The binder covers a largely helical surface of a YlbF family regulator from a Bacillota bacterium. One part of this surface is acidic, while another mixes aliphatic side chains with polar and charged ones.

The target sequence is: MIKEKAAELAAAIKESEEYKGLQSARARVKLDPNASDLLDRLQLLQEKIIGLQQQGQAITQEVVEELRTLEGQMQLNLTLRHMVESQQKFEDLMDGVNQILAETLN

The starting binder is a nanobody (VHH): EVQLVESGGGLVQAGGSLRLSCAASGFTISGNRMGWYRQAPGKQRVVVASIKRSGRAKYPDSVKGRFTISRDNAKNTVYLQMNSLKPEDTAVYYCAKYALLSNIPLHWGQGTQVTVSS

A model of the two together, with the target as the first chain:
Amino acid sequence: MIKEKAAELAAAIKESEEYKGLQSARARVKLDPNASDLLDRLQLLQEKIIGLQQQGQAITQEVVEELRTLEGQMQLNLTLRHMVESQQKFEDLMDGVNQILAETLN
Amino acid sequence: EVQLVESGGGLVQAGGSLRLSCAASGFTISGNRMGWYRQAPGKQRVVVASIKRSGRAKYPDSVKGRFTISRDNAKNTVYLQMNSLKPEDTAVYYCAKYALLSNIPLHWGQGTQVTVSS
């Protein structure tokens, strides 16, 4: 019963404009080599950051500056700007879902 | 250019209150995750409040119930209301702007000193 309701929620999320918009934006990045390269570089840096945090290590100033540089480059790429905006809209949707769960189970 | 300018720090007696302000320029605060950090002498900078794009706030247990982060999107300003202040709250307080896709603070203000006397 709980797993069935979770599957229904997942289906509703997949039908949302936020989910569809994010999937469309991600597909457009794959067709834009400069956008794809920048996104790959960001993902590698994020993996490095996660690894440092799991080891209890501080995020160095070098890593912070690299992330700033990548974010600046991403803001100049219209395909990536759109993808970032779509990701943020989807995150806002999911934050709303999580808030309902948290308030209900409180 | 992203700039963050903190103000409102000062000397206050234990049990007192202060409201910190962080004026932002070069970006809009409503589109960004924002936070307040503090750094006591010889210690690492630690988060004391954060606010998501949605407006939801999070706090560590050490300040929960005493500190409140808020924002005024029209003034592009983030606030930290600090109540029931304790001497251990003494620190330099920093406003931060987070990265667009991660929980990594990327930009900081210059900081404002808060000193809580017993």

Residues are numbered sequentially along each chain, not by an antibody scheme. All structures and effects on binding are computed estimates, presumably reasonable but not measured.

At the start, the binder's CDR2 faces the acidic patch, where K52 and R53 form salt bridges with target D95 and D92, respectively. In CDR3, L100 and L101 lie against target V84, I104 and L106 against target L67, and H107 against target R68. Each variant is compared with the template, the best design so far.

## Variant 1: R56→N

As a result of R56→N, predicted affinity is neither gained nor lost. This CDR2 arginine rests against target Q99, whereas asparagine hydrogen-bonds to target D95, and the backbone of binder L101 gains a bond to target Q46. The trade appears even, and the template keeps R56.

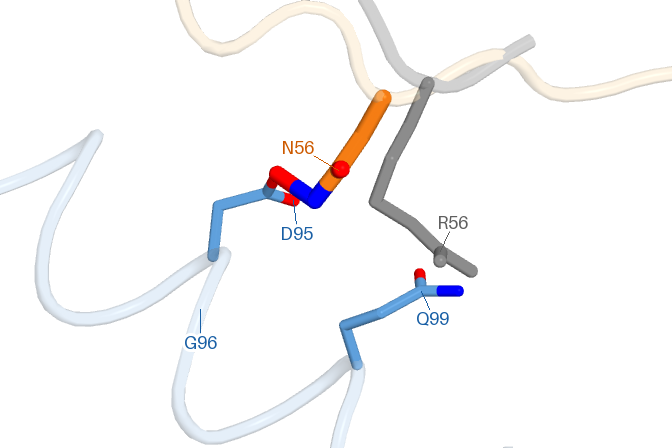
R56→N, with the old side chain in gray, the new one in orange and target D95, G96 and Q99 in blue. The close-ups each come from a single predicted structure, whose polar contacts are dashed; the description keeps to bonds found in a majority of the models.

## Variant 2: L101→V/S102→R

L101→V/S102→R, applied to the template, yields a binder predicted to be looser. In the template, L101 packs against target M74 and V84, while S102 grazes target Q46 and L67. The variant cannot be placed reliably, so lost packing and crowding by arginine are only possible explanations.

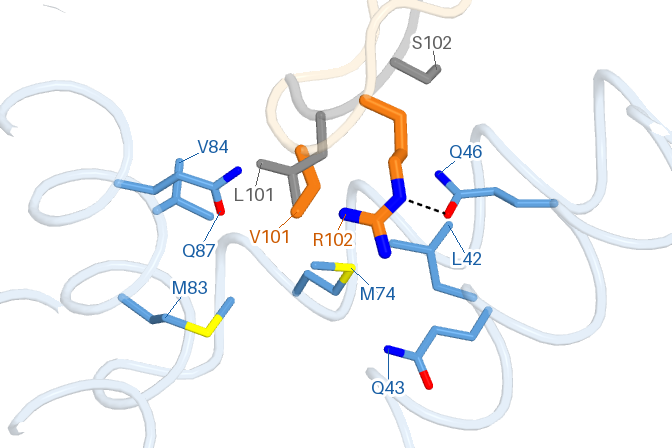
L101→V/S102→R near target Q46, M74 and V84.

## Variant 3: L100→N/L101→S

With L100→N/L101→S, modelled binding worsens. The two CDR3 leucines together cover target E71, M74, Q75 and V84. Their smaller, polar replacements may bury less of this surface, but there is no dependable structure to confirm it.

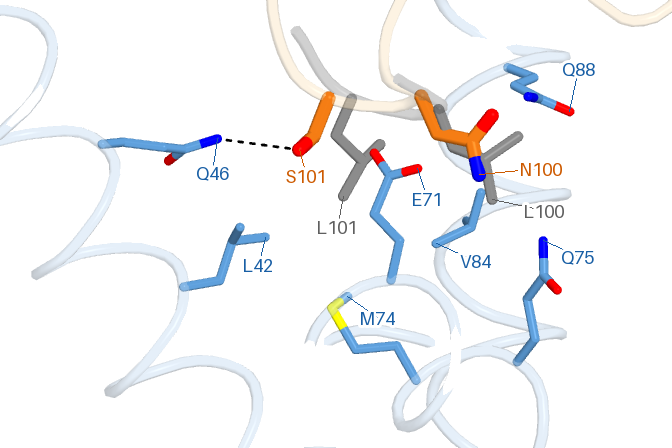
L100→N/L101→S near target E71, M74, Q75 and V84.

## Variant 4: K52→R/L101→T

Introduced into the binder, K52→R/L101→T improves predicted affinity. T101 gives up leucine's packing with target M74 and V84, but lies against target E71, hydrogen-bonds to it, and makes backbone bonds to target Q46 and E71. In CDR2, R52 only brushes target D95, losing lysine's salt bridge, and binder S54 loses its bond to the same aspartate.

Threonine's compact shape and hydroxyl plausibly suit this polar spot, although neither change is tested alone. Both enter the template.

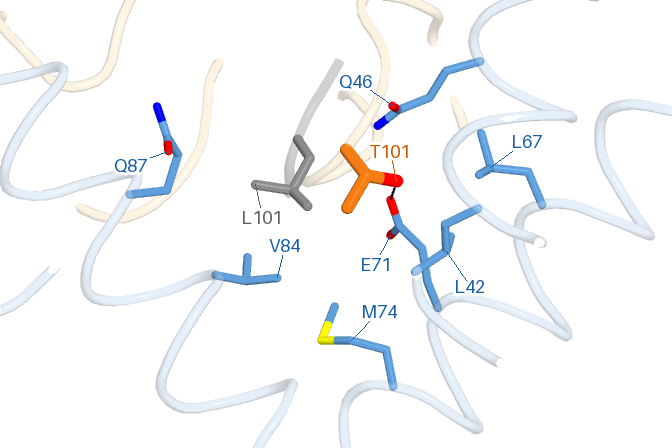
L101→T among target Q46, E71, M74 and V84.

## Variant 5: S102→L

The outcome of S102→L is a predicted loss of binding. This CDR3 serine scarcely meets the target, whereas leucine packs against target Q46, I49 and I50. Binder A99 loses its contact with target L67, but other contacts are gained, so the cause is unclear.

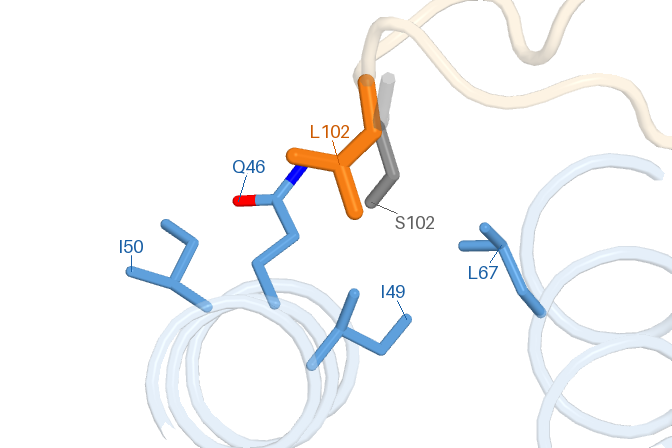
S102→L beside target Q46, I49, I50 and L67.

## Variant 6: A99→H/L100→H

As a result of A99→H/L100→H, much of the predicted affinity is lost. In the template's CDR3, A99 sits against target L67, while L100 touches target M74 and makes a backbone hydrogen bond to target E71. No trustworthy complex emerges for the variant; two imidazole rings may be hard to accommodate here.

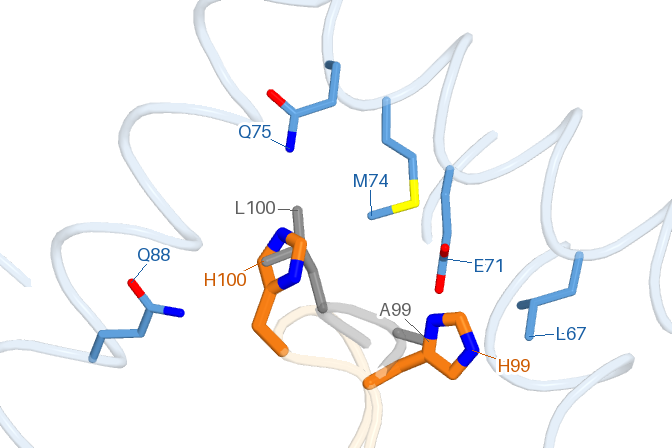
A99→H/L100→H near target L67, E71 and M74.

## Variant 7: T101→Y

Applied to the template, T101→Y yields a far looser binder in the prediction. Threonine ties CDR3 to target Q46 and E71, and with tyrosine the binding mode becomes uncertain. The large ring probably cannot fit while the loop keeps those hydrogen bonds.

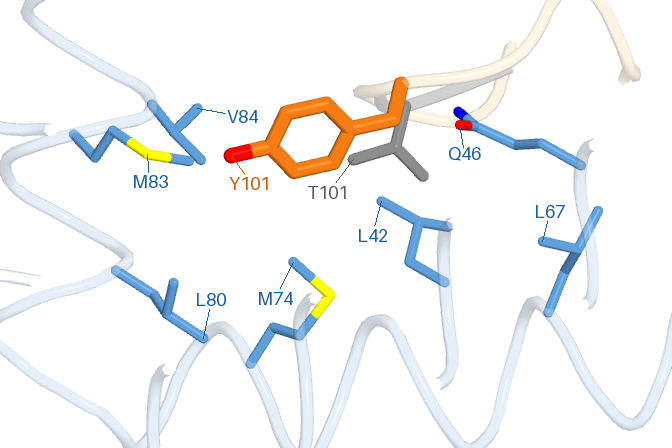
T101→Y among target L42, Q46, L67 and M74.

## Variant 8: A99→I/L100→H

For A99→I/L100→H, the computed consequence is much weaker binding. No reliable arrangement replaces the contacts of A99 with target L67 and of L100 with target E71 and M74. L100→H is shared with variant 6, but both variants also enlarge residue 99, so either position could be responsible.

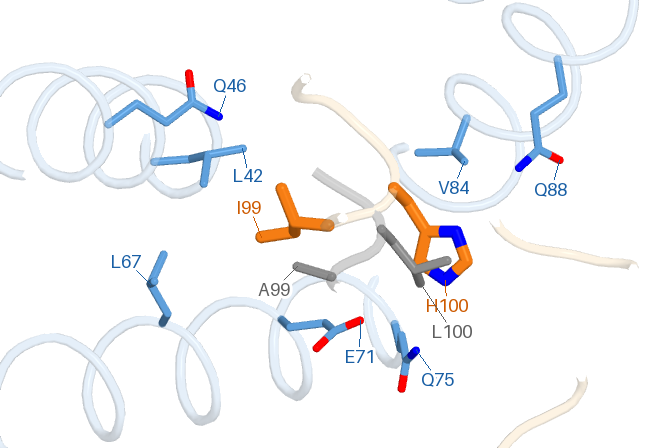
A99→I/L100→H near target L67, E71, Q75 and V84.

## Variant 9: R53→Y/L100→E

Introduced together, R53→Y/L100→E severely compromises expected affinity. Binder R53 forms salt bridges with target E91 and D92, which tyrosine cannot do, and glutamate at 100 would bring a negative charge near target E71. Both effects are plausible, but the variant's geometry is unresolved.

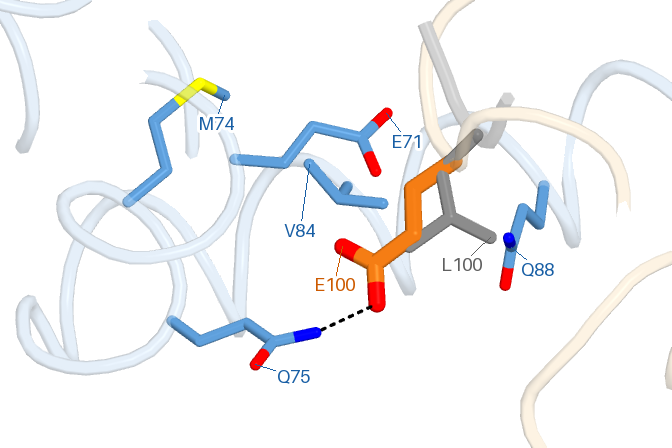
L100→E near target E71, M74 and Q75.

## Variant 10: G31→Q/T101→K

The outcome of G31→Q/T101→K is a large loss in modelled binding. G31, in CDR1, only skims target Q88, whereas T101 bonds to target Q46 and E71. Lysine might be expected to pair with that glutamate, yet no convincing complex forms. Its length may be the obstacle, though the change at 31 could also contribute.

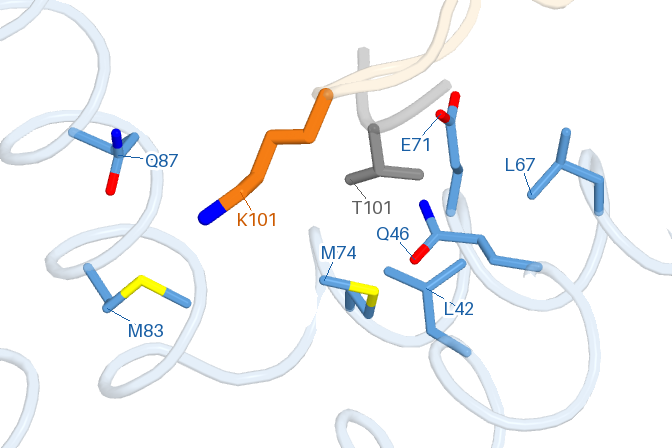
T101→K among target L42, Q46, E71 and M74.

## Variant 11: L106→W

As a result of L106→W, predicted affinity falls sharply. This CDR3 leucine lies across target V64, L67 and R68, with a backbone hydrogen bond to that arginine. Tryptophan leaves the binder's placement in doubt, suggesting that the indole is too bulky for this fit against the helix.

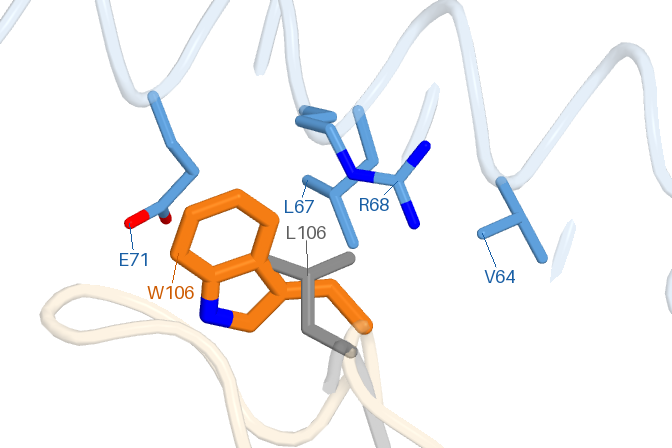
L106→W beside target V64, L67, R68 and E71.

## Variant 12: R53→G/L100→K

R53→G/L100→K, applied to the template, yields a binder expected to be far looser. Glycine removes the side chain that pairs with target E91 and D92, while lysine puts a charge where leucine meets target M74. The new contacts cannot be established, and as in variant 9, the effects of the two positions cannot be separated.

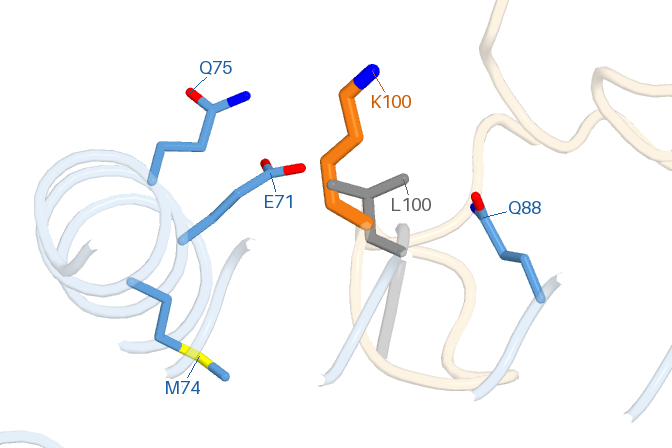
L100→K near target E71, M74 and Q75.

## Variant 13: R56→Y/L106→V

With R56→Y/L106→V, predicted binding improves. In the current template R56 forms a salt bridge with target D95; tyrosine instead packs against target D95 and Q99. Nearby, binder R52 gains a salt bridge with target E91, and S54 regains its bond to target D95. V106 lets go of target L67 but keeps the contacts with target V64 and R68, backbone bond included.

CDR2 may now sit better on the acidic patch, although the credit belongs to the pair. Both changes are carried forward.

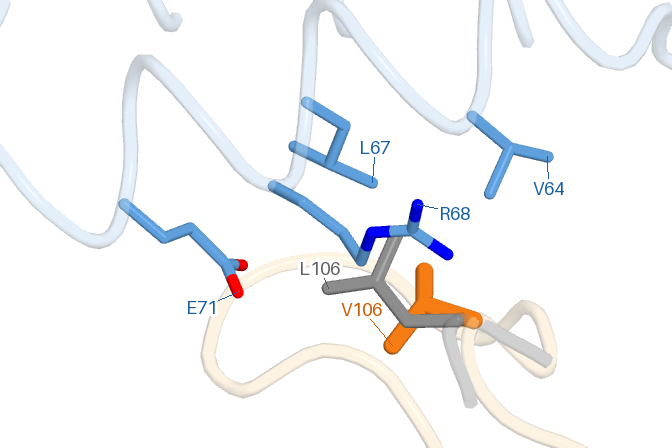
L106→V beside target V64, L67 and R68.

## Variant 14: A99→S/I104→V

Introduced into the binder, A99→S/I104→V conserves predicted affinity. Serine keeps the contact with target L67 and adds a hydrogen bond to target E71. Valine hardly reaches target I49, I59 and L67, the hydrophobic patch that I104 covers. The lighter packing seems tolerated in this pairing, and the template stays as it is.

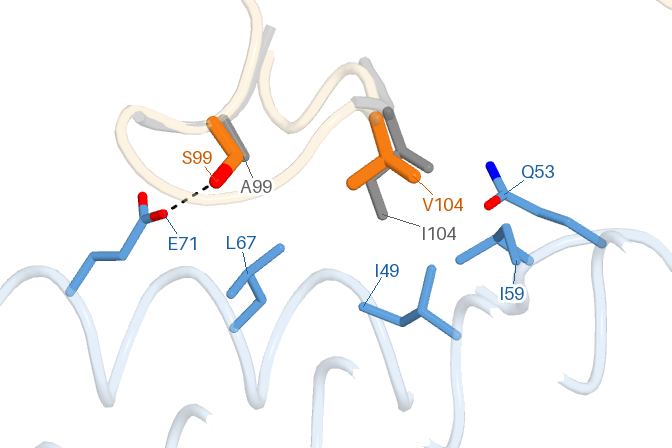
A99→S/I104→V near target I49, I59, L67 and E71.

## Variant 15: A57→I

The outcome of A57→I is an improvement in computed binding. Neither alanine nor isoleucine at this CDR2 position makes a persistent contact with the target, so contacts do not explain the gain. An effect on the loop's conformation is one possibility. I57 joins the template.

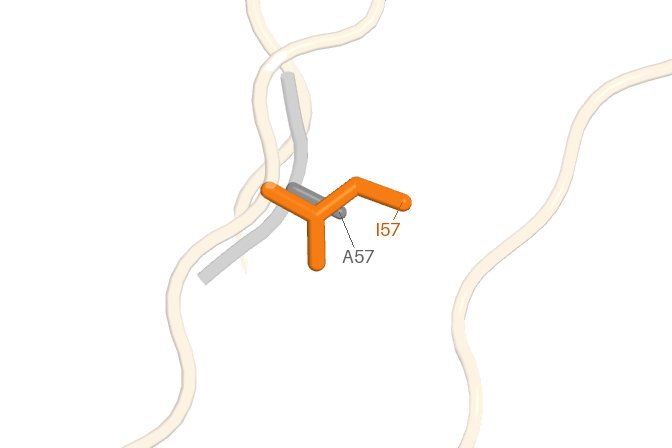
A57→I, with no target residue close enough to be drawn.

## Variant 16: A99→S

As a result of A99→S alone, predicted affinity is essentially unchanged. Like alanine, serine touches target L67, and it again bonds to target E71, while binder L100 loses contact with target Q75. The new bond may only repay the cost of taking a hydroxyl out of water. The template retains A99.

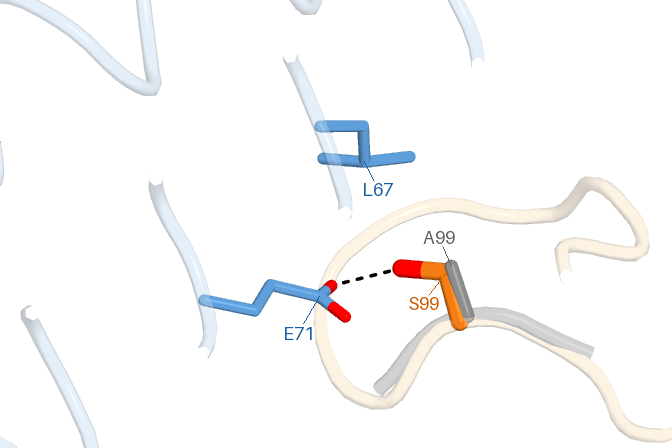
A99→S beside target L67 and E71.

## Variant 17: S102→L

Applied to the present template, S102→L again yields a looser binder in the prediction. Leucine replaces serine's glancing contacts with packing against target L42, Q46 and L67, but hydrogen bonds from binder T101 to target Q46 and from binder R53 to target Q88 disappear. Taken with variant 5, this suggests that bulk at 102 shifts the surrounding interface at a net cost.

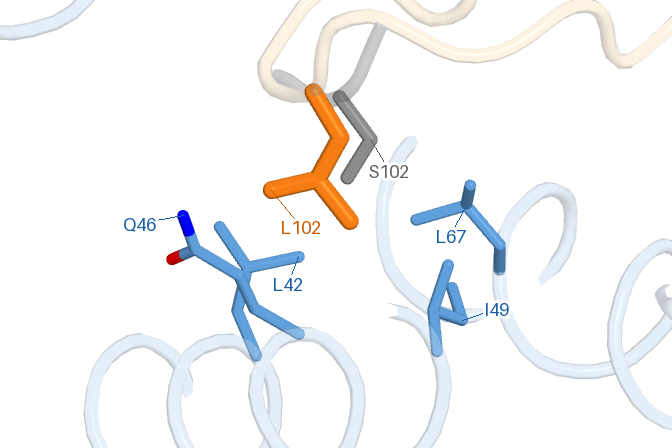
S102→L beside target L42, Q46, I49 and L67.

## Variant 18: L100→T

With L100→T, modelled binding holds. Threonine keeps the backbone hydrogen bond to target E71 but lacks leucine's packing against target Q75, and binder R53 loses its bond to target Q88. The backbone bond may therefore matter more here than the leucine side chain. The template keeps L100.

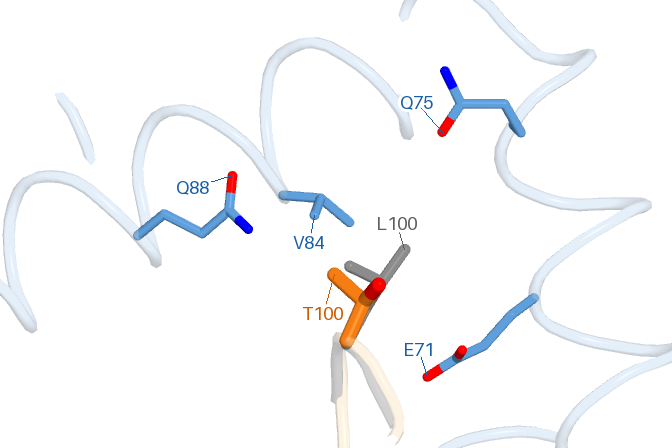
L100→T near target E71, Q75, V84 and Q88.

## Variant 19: V106→W

Introduced into the binder, V106→W greatly compromises predicted affinity. Tryptophan packs against target L67, R68 and E71, but loses valine's contact with target V64 and the backbone bond to target R68. Binder R52 and R53 also lose contacts, suggesting that the large ring disturbs the fit as far away as CDR2.

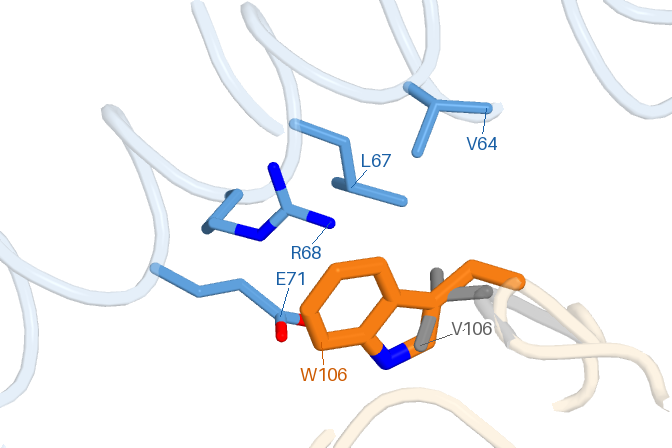
V106→W near target V64, L67, R68 and E71, with the old binder laid onto the new pose.

## The resulting design

The best design carries K52→R/R56→Y/A57→I/L101→T/L106→V and is predicted to bind far better than the starting nanobody, with a confidently modelled interface.

Its sequence is: EVQLVESGGGLVQAGGSLRLSCAASGFTISGNRMGWYRQAPGKQRVVVASIRRSGYIKYPDSVKGRFTISRDNAKNTVYLQMNSLKPEDTAVYYCAKYALTSNIPVHWGQGTQVTVSS

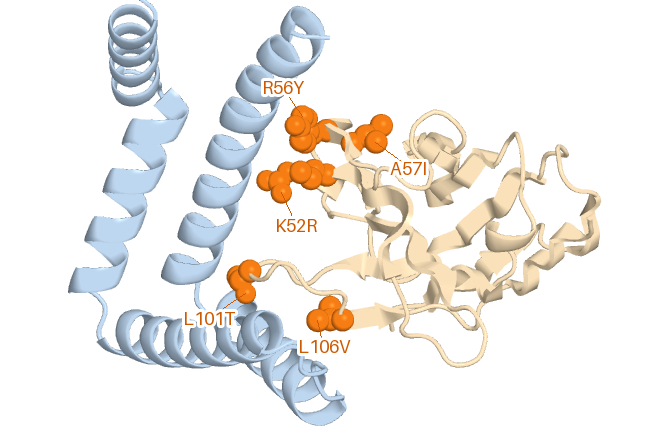
The whole final complex, with the target in pale blue, the binder in pale orange and side chains that differ from the start as orange spheres.

## What this target wants from a binder

At the target's acidic patch of E91, D92 and D95, the predictions favor positive charges and hydrogen-bond donors, supplied by binder R52, R53 and S54. Beside them, the aromatic Y56 covers target D95, N98 and Q99. Isoleucine is favored over alanine at binder position 57, without steady contact.

In CDR3, they favor compact side chains and backbone hydrogen bonds. Binder T101 bonds to target Q46 and E71, and leucine or threonine at 100 keeps a backbone bond to target E71. Alanine or serine at 99 fits against target L67. Aliphatic residues suit 104, on target I49, I59 and L67, and 106, on target V64 and R68.

The clearest things to avoid are the bulky replacements tested singly: tyrosine at 101, leucine at 102 and tryptophan at 106. Replacing R53, putting a large residue at 99, or placing histidine or a charge at 100 is also disfavored, though only paired changes support this. Overall, the predictions favor preserving the polar contacts of both loops over adding bulk to CDR3 for extra packing.